A tryptophan in a helix of the target marked one end of the binding site, which ran from there past a histidine-bearing loop and along a helix rich in alanines and charged side chains. The target was a hypothetical protein from Burkholderiaceae, or possibly one domain of it, and the binder was a 78-residue helical minibinder.

Target sequence: MVSTVEREIPVKAYVVNQGGQLVATLENGVEIREDDPRVLADRLFEAGVRKEEVAMPDWRAGDVSPHAGVKIKLYARLAQLREL

Starting binder: SDEKRKIIKEIEELIEEFDEAMEFTEKELKALRKKAKKDPGKKEKLEKMIEELEEISAEEIEEFEEELESLLEELEKL

Folding the sequences together gives this model.
């Protein structure tokens, strides 16, 4: 869901699927590994990462791309946390 | 035929995973809409959350359609 042409907001976390686990790499090089996308969202939010600052590869990256349900859960949780 | 069977299995898995994602999304939207009706003080906030979930879902639907089309094209070549 990342578009380089329309991007105005910096990417602060890049999230990939690695062996069924989610791996977020923050701009400072810290890696966060979680099985549950909503737990990952909680940790990203605690680190100051907003929904719009998260990027993930699209389906063309194959197994590295998180599944649609995982992406929806991650983004929806980040949006929810922003409104709390 | 191994190649064809592999692509068919990928398609089946893609559809199953997508159906589960949409089922989750439907349940969340239903819950949010119900809360928005019950709590007028939070209605605006809940409606914004509904809109955002719908946008996230729409983007994933588009990706699903693109991936499915690509797999179907590969299958037709075999």
């Amino acid at each position: 869901m990342v578009s380089t042409v329309e991007r105005e907001i910096p990417v602060k976390a890049y999230v990939v699927n690695q062996g069924g686990q989610l791996v977020a790499t923050l701009e400072n090089g810290v890696e966060i590994r979680e099985d549950d996308p909503r737990v990952l969202a909680d940790r990203l939010f605690e680190a100051g990462v907003r929904k719009e600052e998260v990027a993930m590869p699209d389906w063309r990256a194959g197994d590295v791309s998180p599944h649609a349900g995982v992406k929806i859960k991650l983004y929806a949780r980040l949006a929810q946390l922003r409104e709390l | 035929s191994d190649e064809k069977r592999k692509i068919i299995k990928e398609i089946e898995e893609l559809i199953e995973e997508f159906d589960e994602a949409m089922e989750f999304t439907e349940k969340e939207l239903k819950a949010l809409r119900k809360k928005a009706k019950k709590d007028p003080g939070k209605k605006e906030k809940l409606e914004k959350m509904i809109e955002e979930l719908e946008e996230i879902s729409a983007e994933e639907i588009e990706e699903f359609e693109e991936e499915l089309e690509s797999l179907l094209e590969e299958l037709e070549k075999l």

All structures and binding effects here were computed from models, not measured. Each trial was made on, and compared with, the best design so far, called the reference.

## Trial 1: E63R

Binder E63, in the second helix, lay against target D58 and W59 and formed a salt bridge with K71. The E63R variant was dropped, as it was predicted to bind far worse. No reliable bound arrangement emerged. Reversing the charge probably turned attraction to K71 into repulsion.

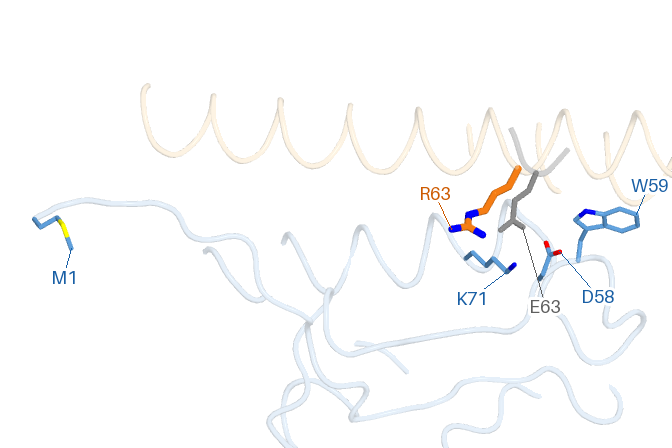
E63R near target M1, D58, W59 and K71, with the old side chain gray, the new one orange and target residues blue. In every panel, a dashed line is a polar contact in that particular model; the text goes by what most predictions agree on, which may be fewer bonds.

## Trial 2: E67D

One turn along, binder E67 rested on target W59. With E67D, predicted binding worsened sharply, and the model could not place the binder with confidence. Aspartate keeps the charge but is a carbon shorter, so lost reach may have mattered.

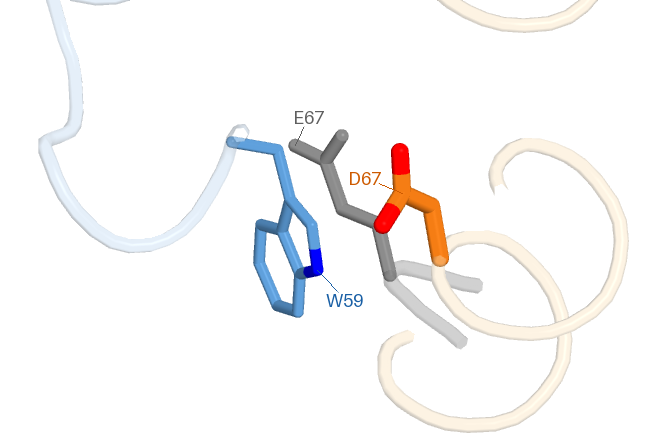
E67D beside target W59.

## Trial 3: E28L/E60A

Binder E28, in the first helix, had no consistent partner, while E60 lay against target A68, K71 and I72. For E28L/E60A, binding probably improved, and this variant became the reference.

L28 settled on target A76 and Q80, and A60 touched only I72. Elsewhere, binder E20 gained a salt bridge to target K73, while F24 left I72 and K73. Leucine may have added a nonpolar patch, and alanine may have spared the cost of burying a charge, but neither replacement was tested alone.

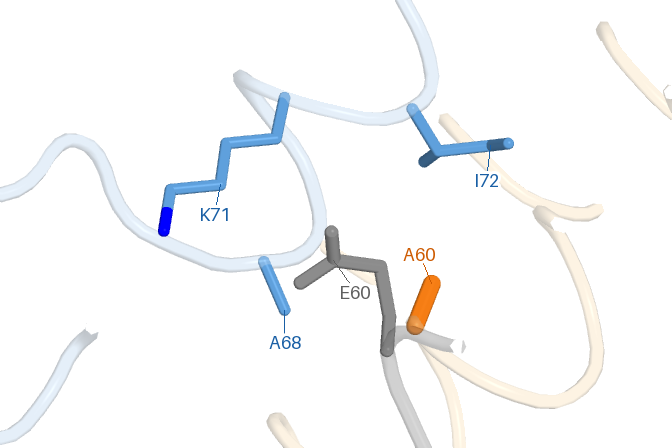
E60A with target A68, K71 and I72.

## Trial 4: E20L

E20L replaced the binder glutamate now paired with target K73. The variant was expected to bind far worse and was discarded. Leucine only grazed K73, and binder F24 and L32 lost their contacts with target Q80 and E83, respectively. Losing the salt bridge plausibly loosened the first helix.

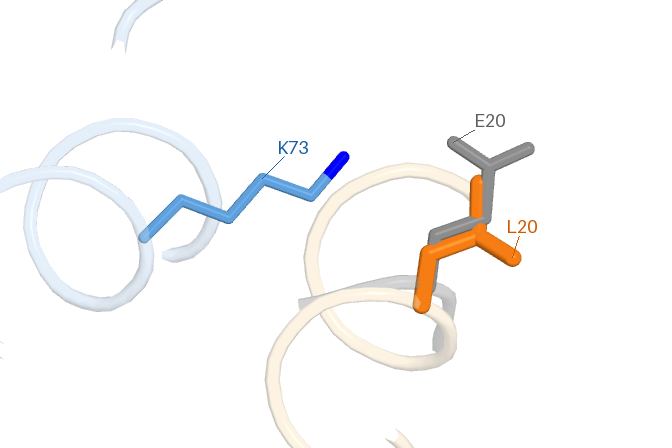
E20L beside target K73.

## Trial 5: A31E

Binder A31, in the first helix, made no lasting contact with the target. With A31E, computed binding improved, and the replacement joined the reference. The glutamate found no steady partner either, so the contacts did not explain the gain.

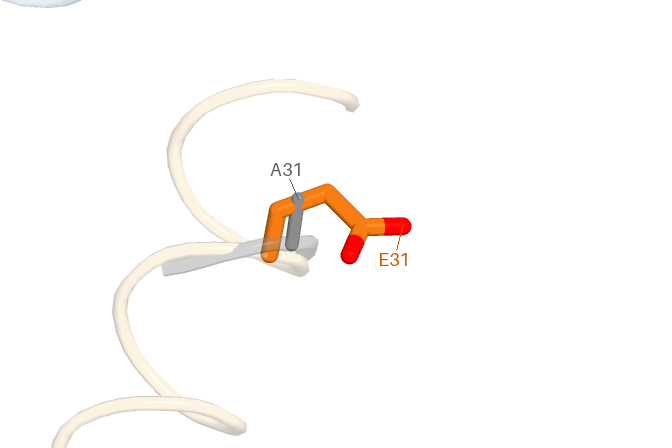
A31E, with no target residue close enough to draw.

## Trial 6: E67H

In this reference, binder E67 lay against target H67 and A68 and hydrogen-bonded to the A68 backbone. For E67H, binding probably stayed about the same, and the reference stood.

The new histidine rested on target W59 instead, and binder E66 gained a hydrogen bond to that tryptophan. These contacts may have offset the lost ones. Histidine evidently could do something here that the short aspartate, tried on an earlier reference, could not.

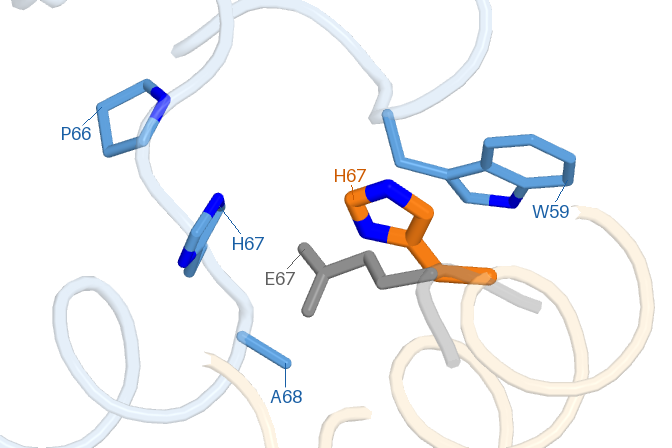
E67H among target W59, P66, H67 and A68.

## Trial 7: K34R

Binder K34, in the first helix, had no regular contact with the target. The K34R variant brought no clear gain or loss in predicted binding and was not kept. Arginine preserved the charge and likewise stayed clear of the target.

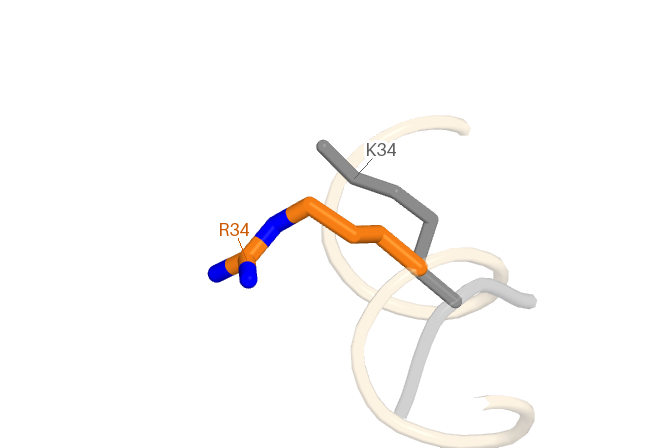
K34R, with no target residue within drawing range.

## Trial 8: K42Y

Binder K42, in the second helix, only brushed target E83. With K42Y, modelled binding worsened, so lysine stayed. Tyrosine made no steady contact, and at the far end binder E67 shifted from target H67 toward W59. Even a loosely placed positive charge may have helped near the acidic E83.

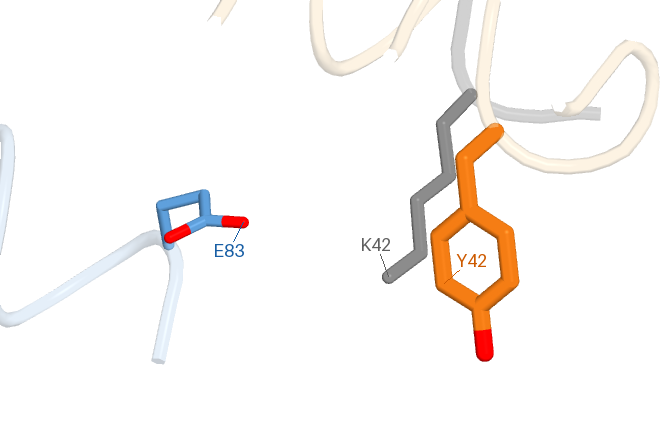
K42Y near target E83.

## Trial 9: M49E

Binder M49, also in the second helix, lay against target A79. For M49E, binding probably improved, making this variant the reference.

Glutamate kept the A79 contact and added salt bridges to target K51 and R82. It also came close to the target's acidic E52 and E83, but the attractions apparently outweighed that repulsion.

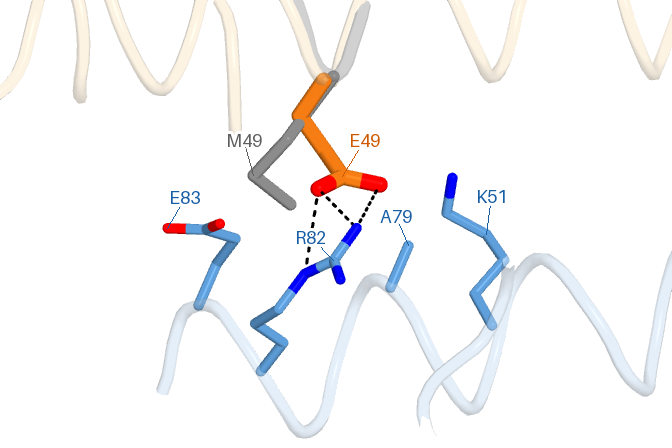
M49E among target K51, A79, R82 and E83.

## Trial 10: E63Y

Binder E63 still lay against target W59 and K71, forming a salt bridge with the lysine. The E63Y variant was predicted to bind far worse and was dropped. As with arginine, no dependable model of the complex emerged. Both replacements removed the negative charge and added bulk, and either effect could have been responsible.

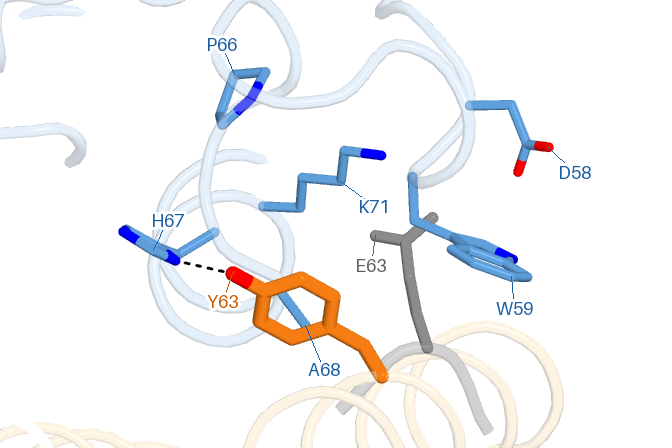
E63Y with target D58, W59, P66, H67, A68 and K71.

## Trial 11: E49Q

Binder E49 bridged target K51 and R82 while touching A79. With E49Q, expected binding worsened, and glutamate was retained.

Glutamine kept the A79 contact but formed neither salt bridge. Because it has nearly the shape of glutamate, and neutral methionine had also fared worse, the comparison pointed to charge as the useful feature.

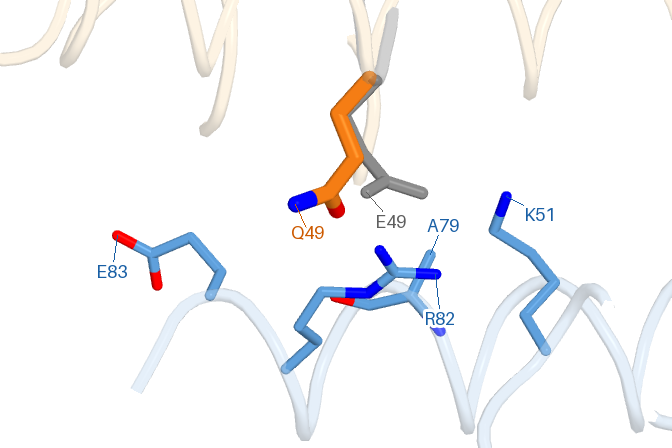
E49Q among target K51, A79, R82 and E83.

## Trial 12: I56L

Binder I56, in the second helix, nestled against target I72 and Y75. For I56L, binding probably persisted at about the same level, and the reference was unchanged. Leucine kept Y75 but lost I72, suggesting that this nonpolar spot tolerated a change in branching.

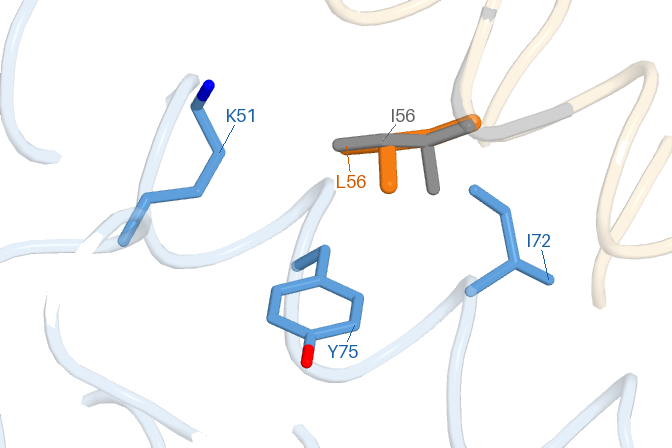
I56L with target K51, I72 and Y75.

## Trial 13: F18N/F64W

Binder F18, in the first helix, lay against target A68, which binder F64, in the second, only skimmed. The F18N/F64W variant was discarded, with far weaker predicted binding.

N18 made only glancing contact with target G69 and I72, and W64 still skimmed A68. Binder T25, E49 and I56 lost contacts with target A76, A79 and I72, respectively. A polar residue at one position or extra bulk at the other may have disturbed how the helices sat, but the two effects could not be separated.

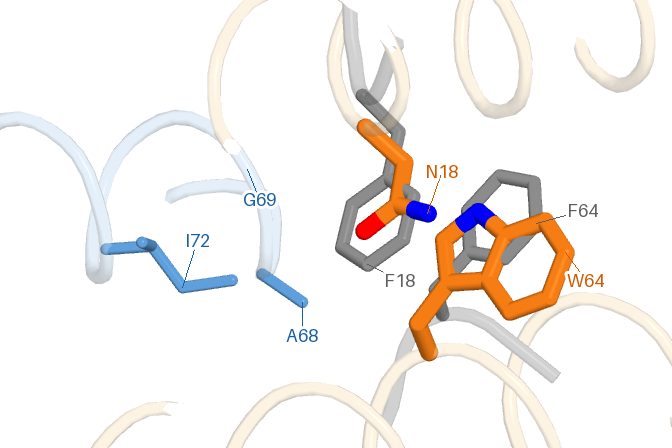
F18N/F64W with target A68, G69 and I72.

## Trial 14: E67H

E67H was tried again, now with E49 in the reference. Binder E67 still touched target H67 and A68 and hydrogen-bonded to the A68 backbone. Computed binding held about level, and the replacement was not adopted. Histidine again moved onto target W59, consistent with an even exchange of contacts.

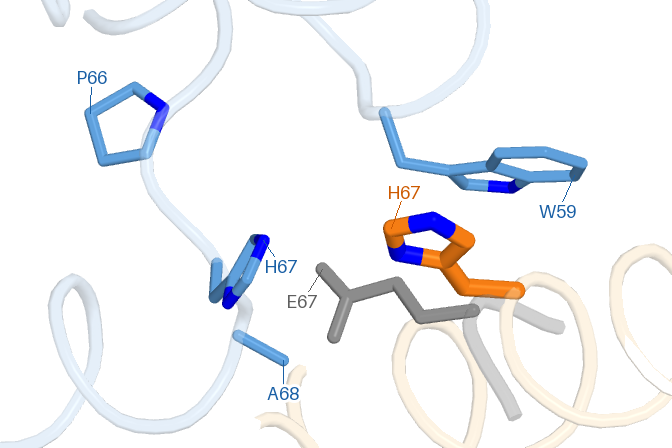
E67H on the later reference, among target W59, P66, H67 and A68.

## Trial 15: E17D

Binder E17, in the first helix, touched and hydrogen-bonded to target H67. For E17D, binding probably changed little, so the reference stood. The shorter aspartate left H67 and formed a salt bridge with target K73, which may have compensated.

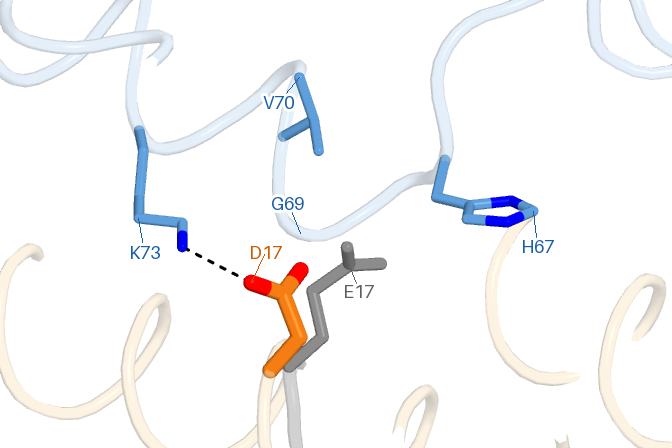
E17D with target H67, G69, V70 and K73.

## Trial 16: E13D

Binder E13, a turn earlier, had no stable target contact. The E13D variant was predicted to bind about as well and was not carried forward. Aspartate also stayed off the target, as might be expected of a conservative replacement outside the interface.

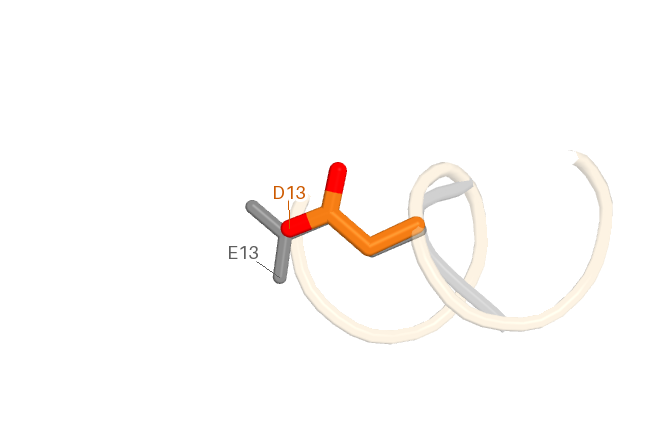
E13D, with no target residue near enough to draw.

## The final design and the site

The best design carried E28L/A31E/M49E/E60A. It was predicted to bind far better than the start, with a confidently modelled interface.

Final binder: SDEKRKIIKEIEELIEEFDEAMEFTEKLLKELRKKAKKDPGKKEKLEKEIEELEEISAEAIEEFEEELESLLEELEKL

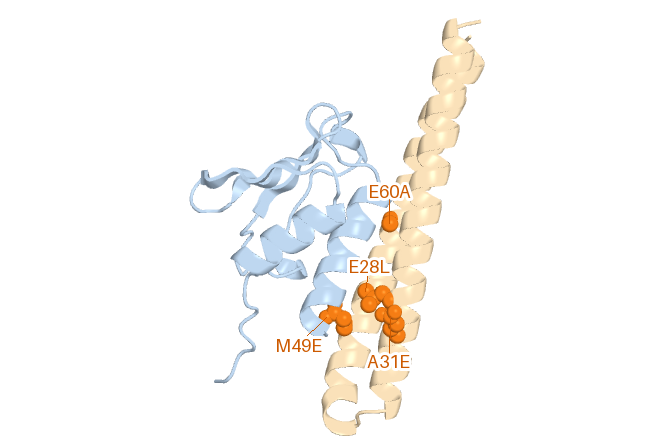
The final complex, with the target pale blue, the binder pale orange and side chains that differ from the start shown as orange spheres.

The predictions favored a nonpolar middle bordered by well-placed acids. In the middle, binder F18, A21, F24, T25, L28, L53, I56 and A60 covered the target helix from A68 to Q80, though most were never tested alone. Leucine at 28 and alanine at 60 were favored as a pair, and position 56 accepted isoleucine or leucine.

The clearest preferences were for glutamate at binder position 63, facing target W59 and K71, at 20, facing K73, and at 49, facing K51 and R82. Position 67 suited glutamate or histidine, and 17 either acid. Lysine was preferred to tyrosine at 42, near target E83, and glutamate to alanine at 31, for no visible reason.

The predictions argued against replacing the acids at 20, 49 and 63 with neutral residues, reversing the charge at 63, shortening 67 to aspartate, or combining F18N with F64W. Conservative replacements away from the interface, at 13 and 34, offered no predicted benefit.